# Mutating a minibinder against 3-deoxy-manno-octulosonate cytidylyltransferase

The target is a bacterial 3-deoxy-manno-octulosonate cytidylyltransferase.

Target sequence: MKLEKNGYLRSLELRMMAKVTGVIPARYKSTRFEGKPLAILEGKTMIQMVYEKCCKSKLLDQIMVATDDQRIYDNVLSFGGNAIMTETNIATGSDRCYEAVKYDSCDIVVNIQGDEPLIDPNVIDICIQALIDAPEAVCSTPVVKSNNPDEINSPHAVKVVLNKKLEALYFSRYPIPFFRNNLDDEIYYRHIGLYCYRKYFLEQFVSMAQTFLELSESLEQLRILENGYKIQCCLVDYESVGVDTPEDLEKVKRLLKI

Starting minibinder: MAEALADQIRRAAYQLRALYDQGKISEDQYLRQLEEADDIRSDGKEKGVDLLVNDFSNPDFRELYRRFERIRRFVEENQ

Predicted starting complex, target first:
């Protein structure tokens, strides 16, 4: 039988067999916005907004908030969500995600940022499916086309260069690639900070030493590339709006109004 | 003891694959059963039903379980 002809069946088959756990890491303490996950948007905490968006994902089998703070934990339980307490001294969101699932029987772990209250559950599903469809990859992550000069030149926006299979070649805070020859399709790709990992790889990843390019760029995903592993990207049409400061929260409030 | 519906659906997908690989069901039968299993999960998500908890007091859960029982019966009848 022709494997490529039945790509839909293969895709559906793998989707039905994989167990996928979404983890929303959330800390109370933040230098720019203490208590950020509990900030109120439209009568709900920000973590509640993110959690409820994730519940609309078709491919997440379960969702949990991984937190170091009882106030966040109690808030999640108050709206009927699942939460797990993790140690305060965990260094990264990725480490916290692994801590949350290390005894869980899942195949795929999705690290979902707790500060993106407008996250699109369809983007989550596309990202999961991209990993399922890419057996040679250990991680998947979304990208979006960008031609906005302010975004391209900002070191806070991460740019990605891709091969023809949409595997990441490199991520940088610098505008990449260099368009020397003024081709018609000069489009940058901007990274969306949502990651799907094979659980067995997430276990390895949190044990890996930080790498030179990871430290140089302050981009954790470069550890994956520097160790010779593949990251499968997926193209999405999504405007990522993260909340890092109280001013960002006000921007989100304006976006939720007509 | 009582396996969650979500885990039962996943196990049924493995069982359907085995039946298909053994030639006991057609590709069309296999596809239709997988699509119904996927639809059960999607409909549960849309209705806010937790498929990790077998809450038979919830009528939406009971309907999803009845739909799944048809898949389980299909597997049993073709083994």
């Amino acid at each position: 039988m022709k494997l490529e002809k039945n790509g839909y069946l293969r895709s559906l088959e793998l989707r039905m067999m994989a167990k996928v756990t979404g983890v929303i890491p959330a800390r109370y303490k933040s230098t720019r916005f203490e208590g950020k996950p509990l900030a109120i948007l439209e009568g709900k905490t920000m973590i509640q907004m993110v959690y409820e968006k994730c519940c609309k994902s078709k491919l997440l089998d379960q969702i949990m908030v991984a937190t170091d703070d009882q106030r966040i934990y109690d808030n999640v339980l108050s709206f009927g969500g699942n939460a797990i307490m993790t140690e305060t001294n965990i260094a990264t969101g990725s480490d916290r995600c692994y801590e949350a699932v290390k005894y869980d029987s899942c195949d795929i772990v999705v690290n979902i940022q707790g500060d993106e209250p407008l996250i699109d559950p369809n983007v989550i599903d596309i990202c999961i499916q991209a990993l399922i469809d890419a057996p040679e990859a250990v991680c998947s992550t979304p990208v979006v086309k960008s031609n906005n000069p302010d975004e391209i030149n900002s070191p806070h926006a991460v740019k990605v260069v891709l091969n023809k299979k949409l595997e990441a070649l490199y991520f940088s805070r610098y505008p990449i690639p260099f368009f020397r020859n003024n081709l018609d399709d000069e489009i940058y790709y901007r990274h969306i900070g949502l990651y799907c990992y094979r659980k067995y790889f997430l276990e390895q990843f949190v044990s890996m030493a930080q790498t030179f390019l990871e430290l140089s760029e302050s981009l954790e995903q470069l550890r994956i590339l520097e160790n010779g592993y593949k990251i499968q990207c997926c193209l999405v049409d999504y405007e990522s709006v993260g909340v890092d400061t109280p001013e960002d929260l006000e921007k989100v409030k304006r976006l939720l109004k007509i | 003891m009582a396996e969650a519906l979500a885990d039962q659906i996943r196990r049924a997908a493995y069982q359907l694959r085995a039946l298909y690989d053994q030639g006991k069901i057609s590709e069309d039968q296999y596809l239709r059963q997988l699509e119904e299993a996927d639809d059960i999960r999607s409909d549960g998500k849309e209705k806010g039903v937790d498929l990790l908890v077998n809450d038979f007091s919830n009528p939406d859960f009971r309907e999803l379980y009845r739909r799944f029982e048809r898949i389980r019966r299909f597997v049993e009848e073709n083994q």

Nothing here is measured: every structure and every effect on binding is a computed prediction.

## D38→K/R41→M

On the binder's second helix, D38 and R41 form salt bridges with target R15 and D61, respectively, and both touch target M16. The mutant is predicted to bind worse than the starting design. K38 keeps its packing, but M41 only grazes the target, and losing both charge pairs is the likely cost.

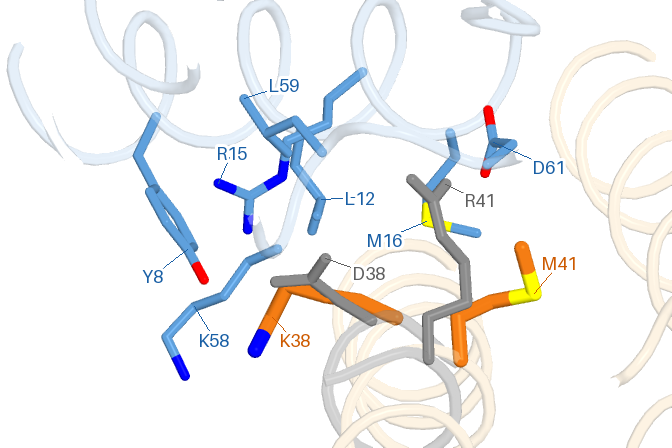
D38→K/R41→M near target R15, M16 and D61, with old side chains gray, new ones orange and target residues blue. Here and below, any dashes link polar atoms that lie close in one sampled model; some don't hold up in repeat predictions, and the text doesn't count them.

## Y14→R/L52→R/E69→M

Binder Y14, on the first helix, rests on target M17, and loop residue L52 on target Q62; E69, on the third helix, has no lasting contact. Predicted affinity decreases. Both arginines gain backbone hydrogen bonds, to target M17 and D61, but binder E27 and L31 leave target L9, which may outweigh those gains.

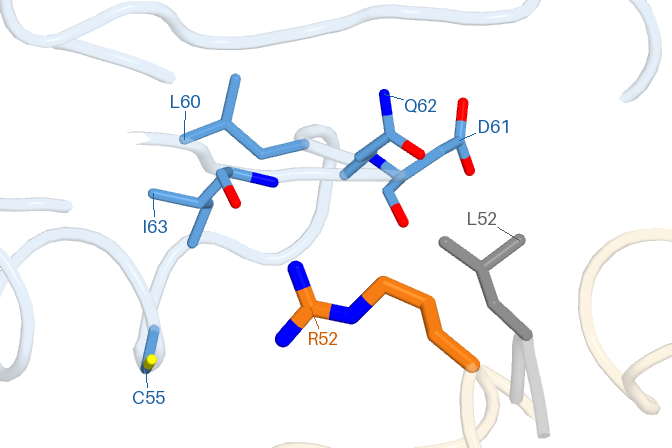
L52→R beside target D61 and Q62.

## R10→Q/L52→D

In the first helix, binder R10 lies against target M17 and K19 and pairs with target D61, while L52 touches target Q62. Predicted binding is much weaker, and no reliable complex emerges. Removing a positive charge and adding a negative one near the target's acidic D61 could be responsible.

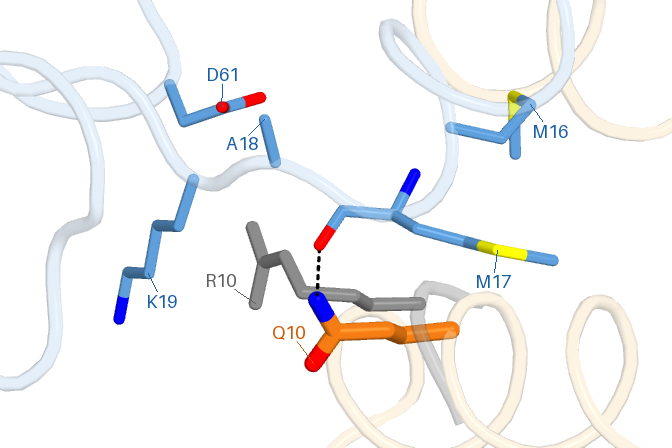
R10→Q with target M17, K19 and D61.

## R17→K/E46→D/V53→K

Binder R17, on the first helix, pairs with target E13 and touches target M17, close to the like-charged target R10. Neither E46 in the second helix nor V53 in the loop makes steady contact. This mutant is predicted to bind better and becomes the running best. K17 preserves the arginine's contacts, K53 stays free, and D46 gains a salt bridge with target K58. That bridge plausibly helps, although binder R41 loses a hydrogen bond to the target R15 backbone.

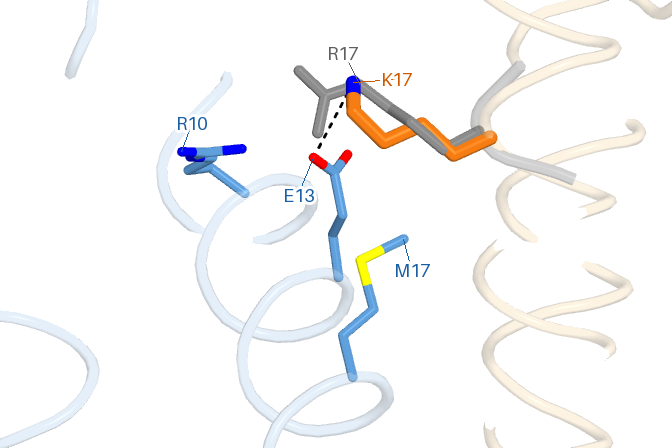
R17→K with target R10, E13 and M17.

## K17→H/E35→T/D38→P

Binder K17 and D38 pair with target E13 and R15, and E35, on the second helix, hydrogen-bonds to target Y8. Predicted affinity falls sharply, leaving no trustworthy binding mode. Proline probably distorts the helix, and both salt bridges are put at risk.

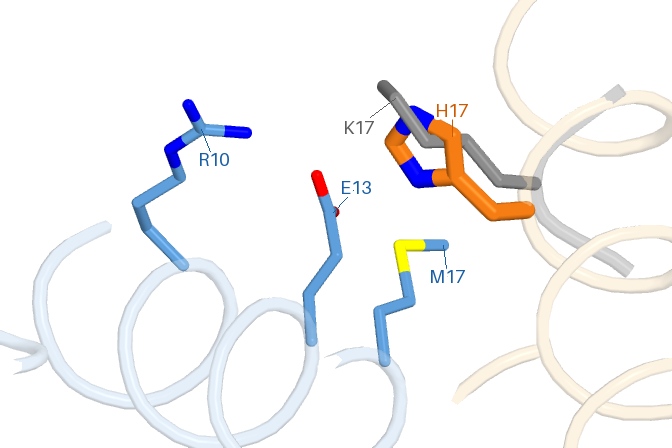
K17→H, laid onto the earlier design's pose, near target R10, E13 and M17.

## S26→T/Y30→H/D38→Q

Binder S26 is a loop residue with no steady contact. In the second helix, Y30 touches target L9 and hydrogen-bonds to target E13, while D38 sits on target L12 and M16 and pairs with R15. Predicted binding is stronger, and all three mutations join the running best. T26 remains free, H30 reproduces the tyrosine's contacts, and Q38 trades the salt bridge for a hydrogen bond. Such similar contacts do not explain the gain.

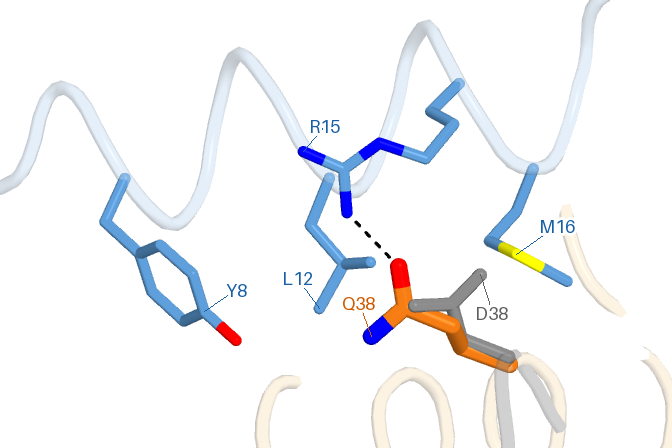
D38→Q among target L12, R15 and M16.

## R10→M/Y20→K/S42→E

Binder R10 pairs with target D61, Y20 in the first helix covers target L9, and S42 in the second hydrogen-bonds to target K58. The mutant is predicted to bind far worse. M10 packs along target M17 to K19 without the salt bridge, K20 leaves target L9, and E42 merely touches target K58. Binder H30 also loses its hydrogen bond to target E13. New charge pairs with target K5 and K19 apparently cannot compensate.

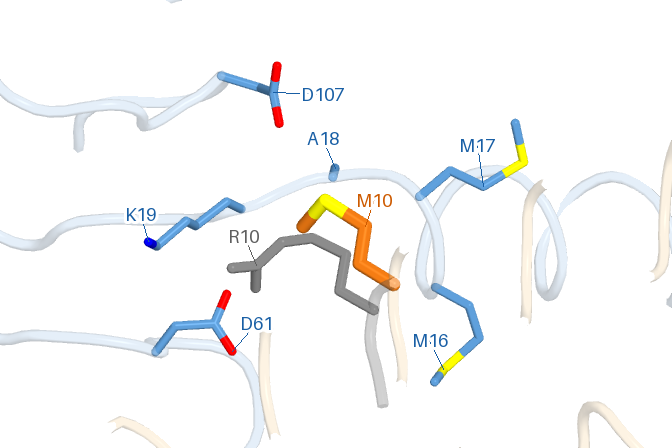
R10→M against target M17, A18, K19 and D61.

## Y14→F/K45→L

Binder Y14 rests on target M17, and K45, on the second helix, hydrogen-bonds to the backbone of target S57 and L60. Predicted affinity decreases. F14 retains its contact, whereas L45 touches target K56 and K58 but has no side-chain donor. Binder S42 and D46 also lose their polar links to target K58, so the leucine is the likelier cause.

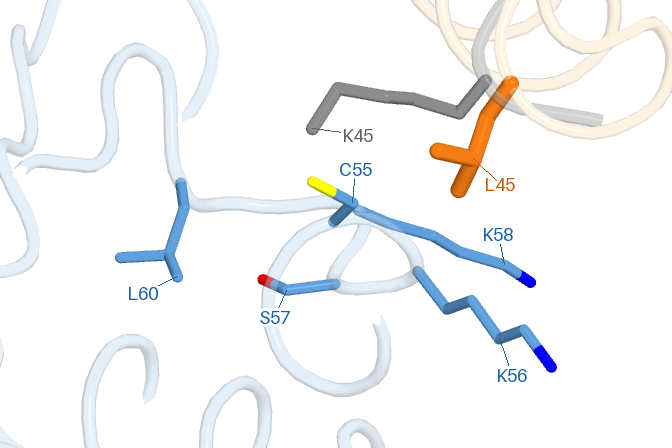
K45→L beside the target loop at S57, K58 and L60.

## Y20→H/E27→F/H30→K

These three binder residues all touch target L9; in the second helix, E27 also pairs with target K5 and H30 hydrogen-bonds to target E13. Predicted binding is much weaker. H20 loses contact, F27 spreads over target K5, N6 and L9, and K30 pairs with target E13 while binder K17 disengages from it. The two lysines may compete for one carboxylate.

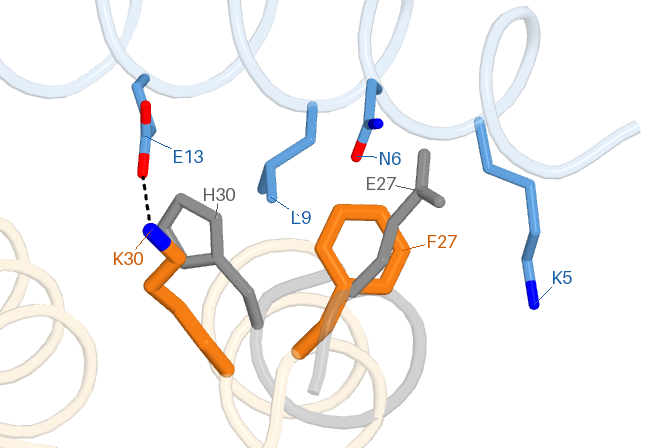
E27→F/H30→K with target K5, N6, L9 and E13.

## K17→R/Q38→L/R41→E

Binder K17 pairs with target E13, Q38 hydrogen-bonds to target R15, and R41 pairs with target D61. The mutant is predicted to bind far worse, with no dependable placement on the target. Since earlier designs accommodate arginine at 17, suspicion falls on L38, whose side chain cannot hydrogen-bond, and E41, which would repel target D61.

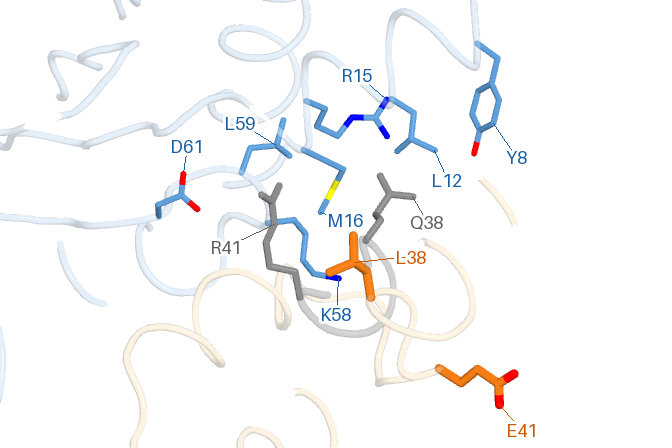
Q38→L/R41→E, laid onto the earlier design's pose, near target R15, M16 and D61.

## R10→F/K45→H

Binder R10 supplies a salt bridge to target D61, and K45 bonds to the backbone of target S57 and L60. Predicted affinity drops steeply. F10 packs broadly, from target M16 to K19 and on D61, while H45 only brushes the loop. Added packing seems a poor substitute for these polar anchors.

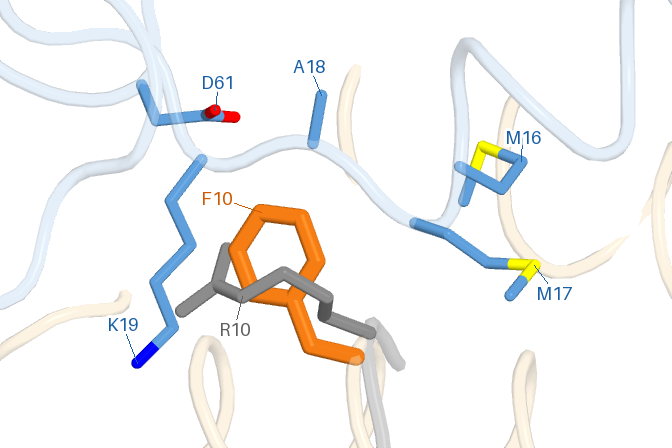
R10→F over target M16, M17, A18, K19 and D61.

## A13→P/S42→N

Binder A13, in the first helix, touches target M16, and S42 hydrogen-bonds to target K58. Predicted binding is far weaker. P13 reaches target M16 and M17, but N42 makes no hydrogen bond and binder K17 lets go of target E13. Proline may bend the helix one turn before that lysine.

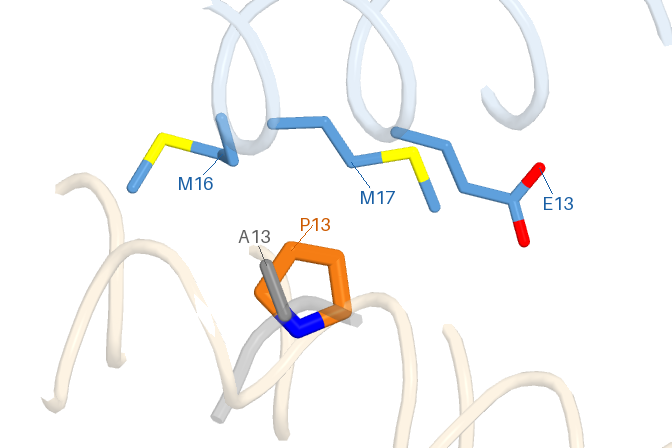
A13→P near target E13, M16 and M17.

## S42→F/L52→N

Binder S42 hydrogen-bonds to target K58, and L52 leans on target Q62. Predicted affinity increases, making this mutant the running best. F42 lies against target K58 and L59, and N52 hydrogen-bonds to the target D61 backbone. Arginine at 52 makes a similar bond in a mutant predicted to bind worse, so the ring's nonpolar packing is an attractive explanation, though it is not tested alone.

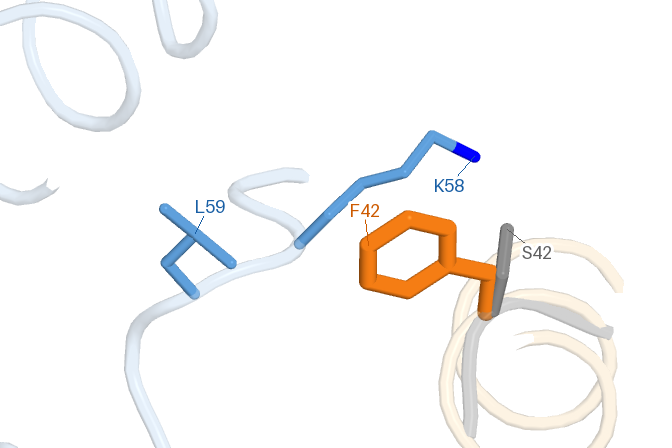
S42→F against target K58 and L59.

## L34→W/Q38→W/F42→E

Along the binder's second helix, L34 fits against target L12, E13 and M16, Q38 hydrogen-bonds to target R15, and F42 covers target K58 and L59. This mutant is predicted to bind much worse. W34 loses target M16, W38 reaches target L59 but forfeits the hydrogen bond, and E42 scarcely meets target K58. Binder H30 also leaves target E13, suggesting that the bulky rings disturb the helix's fit.

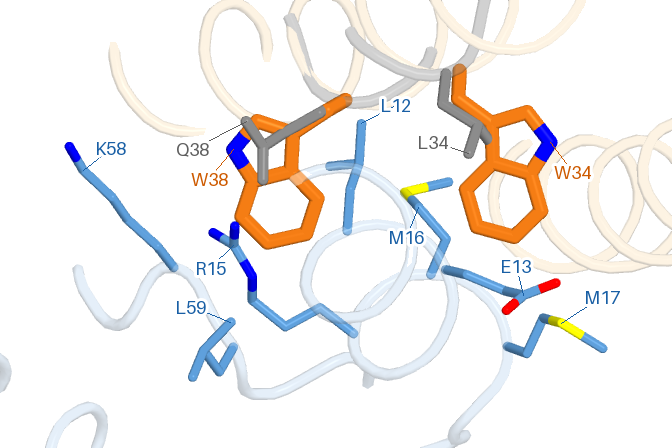
L34→W/Q38→W around target L12, E13, R15, M16 and L59.

## R10→W/E27→D/D46→A

Binder R10 and D46 pair with target D61 and K58, while E27 rests on target L9. Predicted binding is weaker. W10 packs on target M17 and K19 and bonds to the M17 backbone, the shorter D27 hardly reaches the target, and A46 loses contact. Two missing salt bridges probably outweigh a new one between binder D7 and target K19.

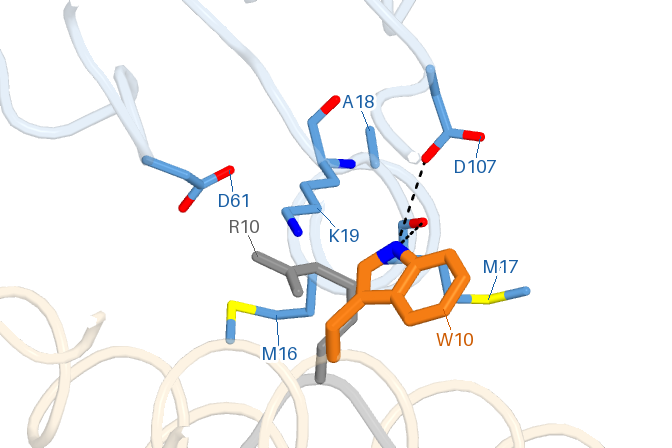
R10→W with target M17, K19 and D61.

## R10→M/Y20→D/F42→E

Binder R10 pairs with target D61, Y20 covers target L9, and F42 sits on target K58 and L59. Predicted affinity decreases greatly. M10 touches only target K19, and E42 only target K58. D20 pairs with target K2 and K5 but approaches the like-charged target E13, which loses its bonds to binder K17 and H30. Disruption of that polar cluster likely adds to the lost packing.

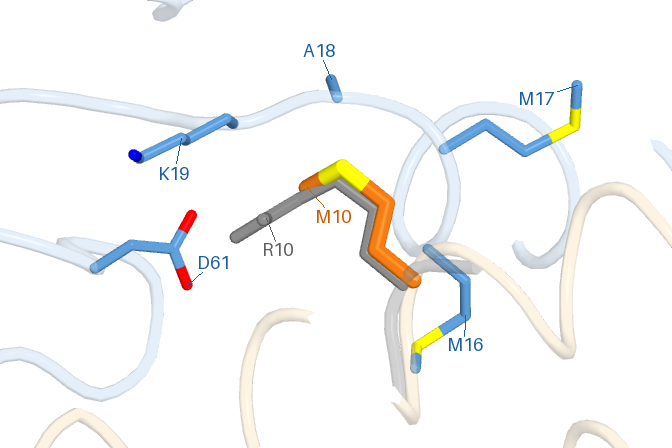
R10→M near target M17, K19 and D61.

## The resulting design and what the predictions favor

The best design overall carries R17→K/S26→T/Y30→H/D38→Q/S42→F/E46→D/L52→N/V53→K. It is predicted to bind far better than the starting design, with a confidently modelled interface.

Final sequence: MAEALADQIRRAAYQLKALYDQGKITEDQHLRQLEEAQDIRFDGKDKGVDLNKNDFSNPDFRELYRRFERIRRFVEENQ

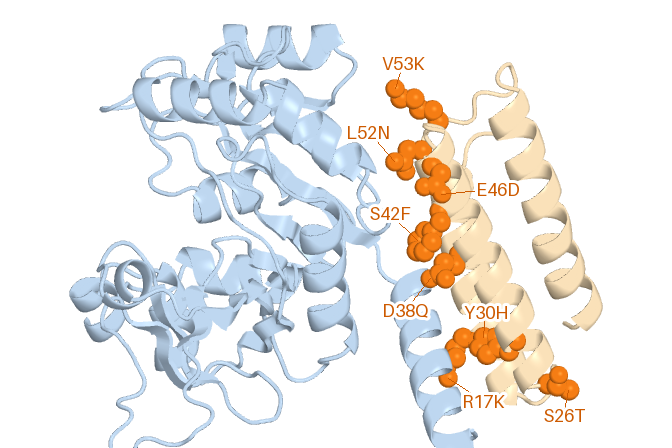
The whole final complex, with the target pale blue, the binder pale orange and side chains that differ from the start as orange spheres.

The predictions favor nonpolar packing on the target's L9, L12, M16 and M17, supplied by a small binder residue at 13, leucines at 31 and 34, and rings at 14, 20 and 30. Phenylalanine at binder position 42 extends this packing to target K58 and L59.

Around that surface, they favor matched polar partners: binder arginines at 10 and 41 for target D61, a basic residue at 17 and a hydrogen-bonding ring at 30 for target E13, and glutamine at 38 for target R15. The target loop from S57 to D61 is served by binder K45 and N52, which bond to its backbone, and D46, which pairs with target K58.

Every mutant replacing binder R10, R41 or K45 is predicted to bind worse, as is every one with glutamate at 42. The predictions also argue against helical prolines, paired tryptophans at 34 and 38, and removing Y20. Because each mutation is tested alongside others, these preferences remain inferences about individual positions.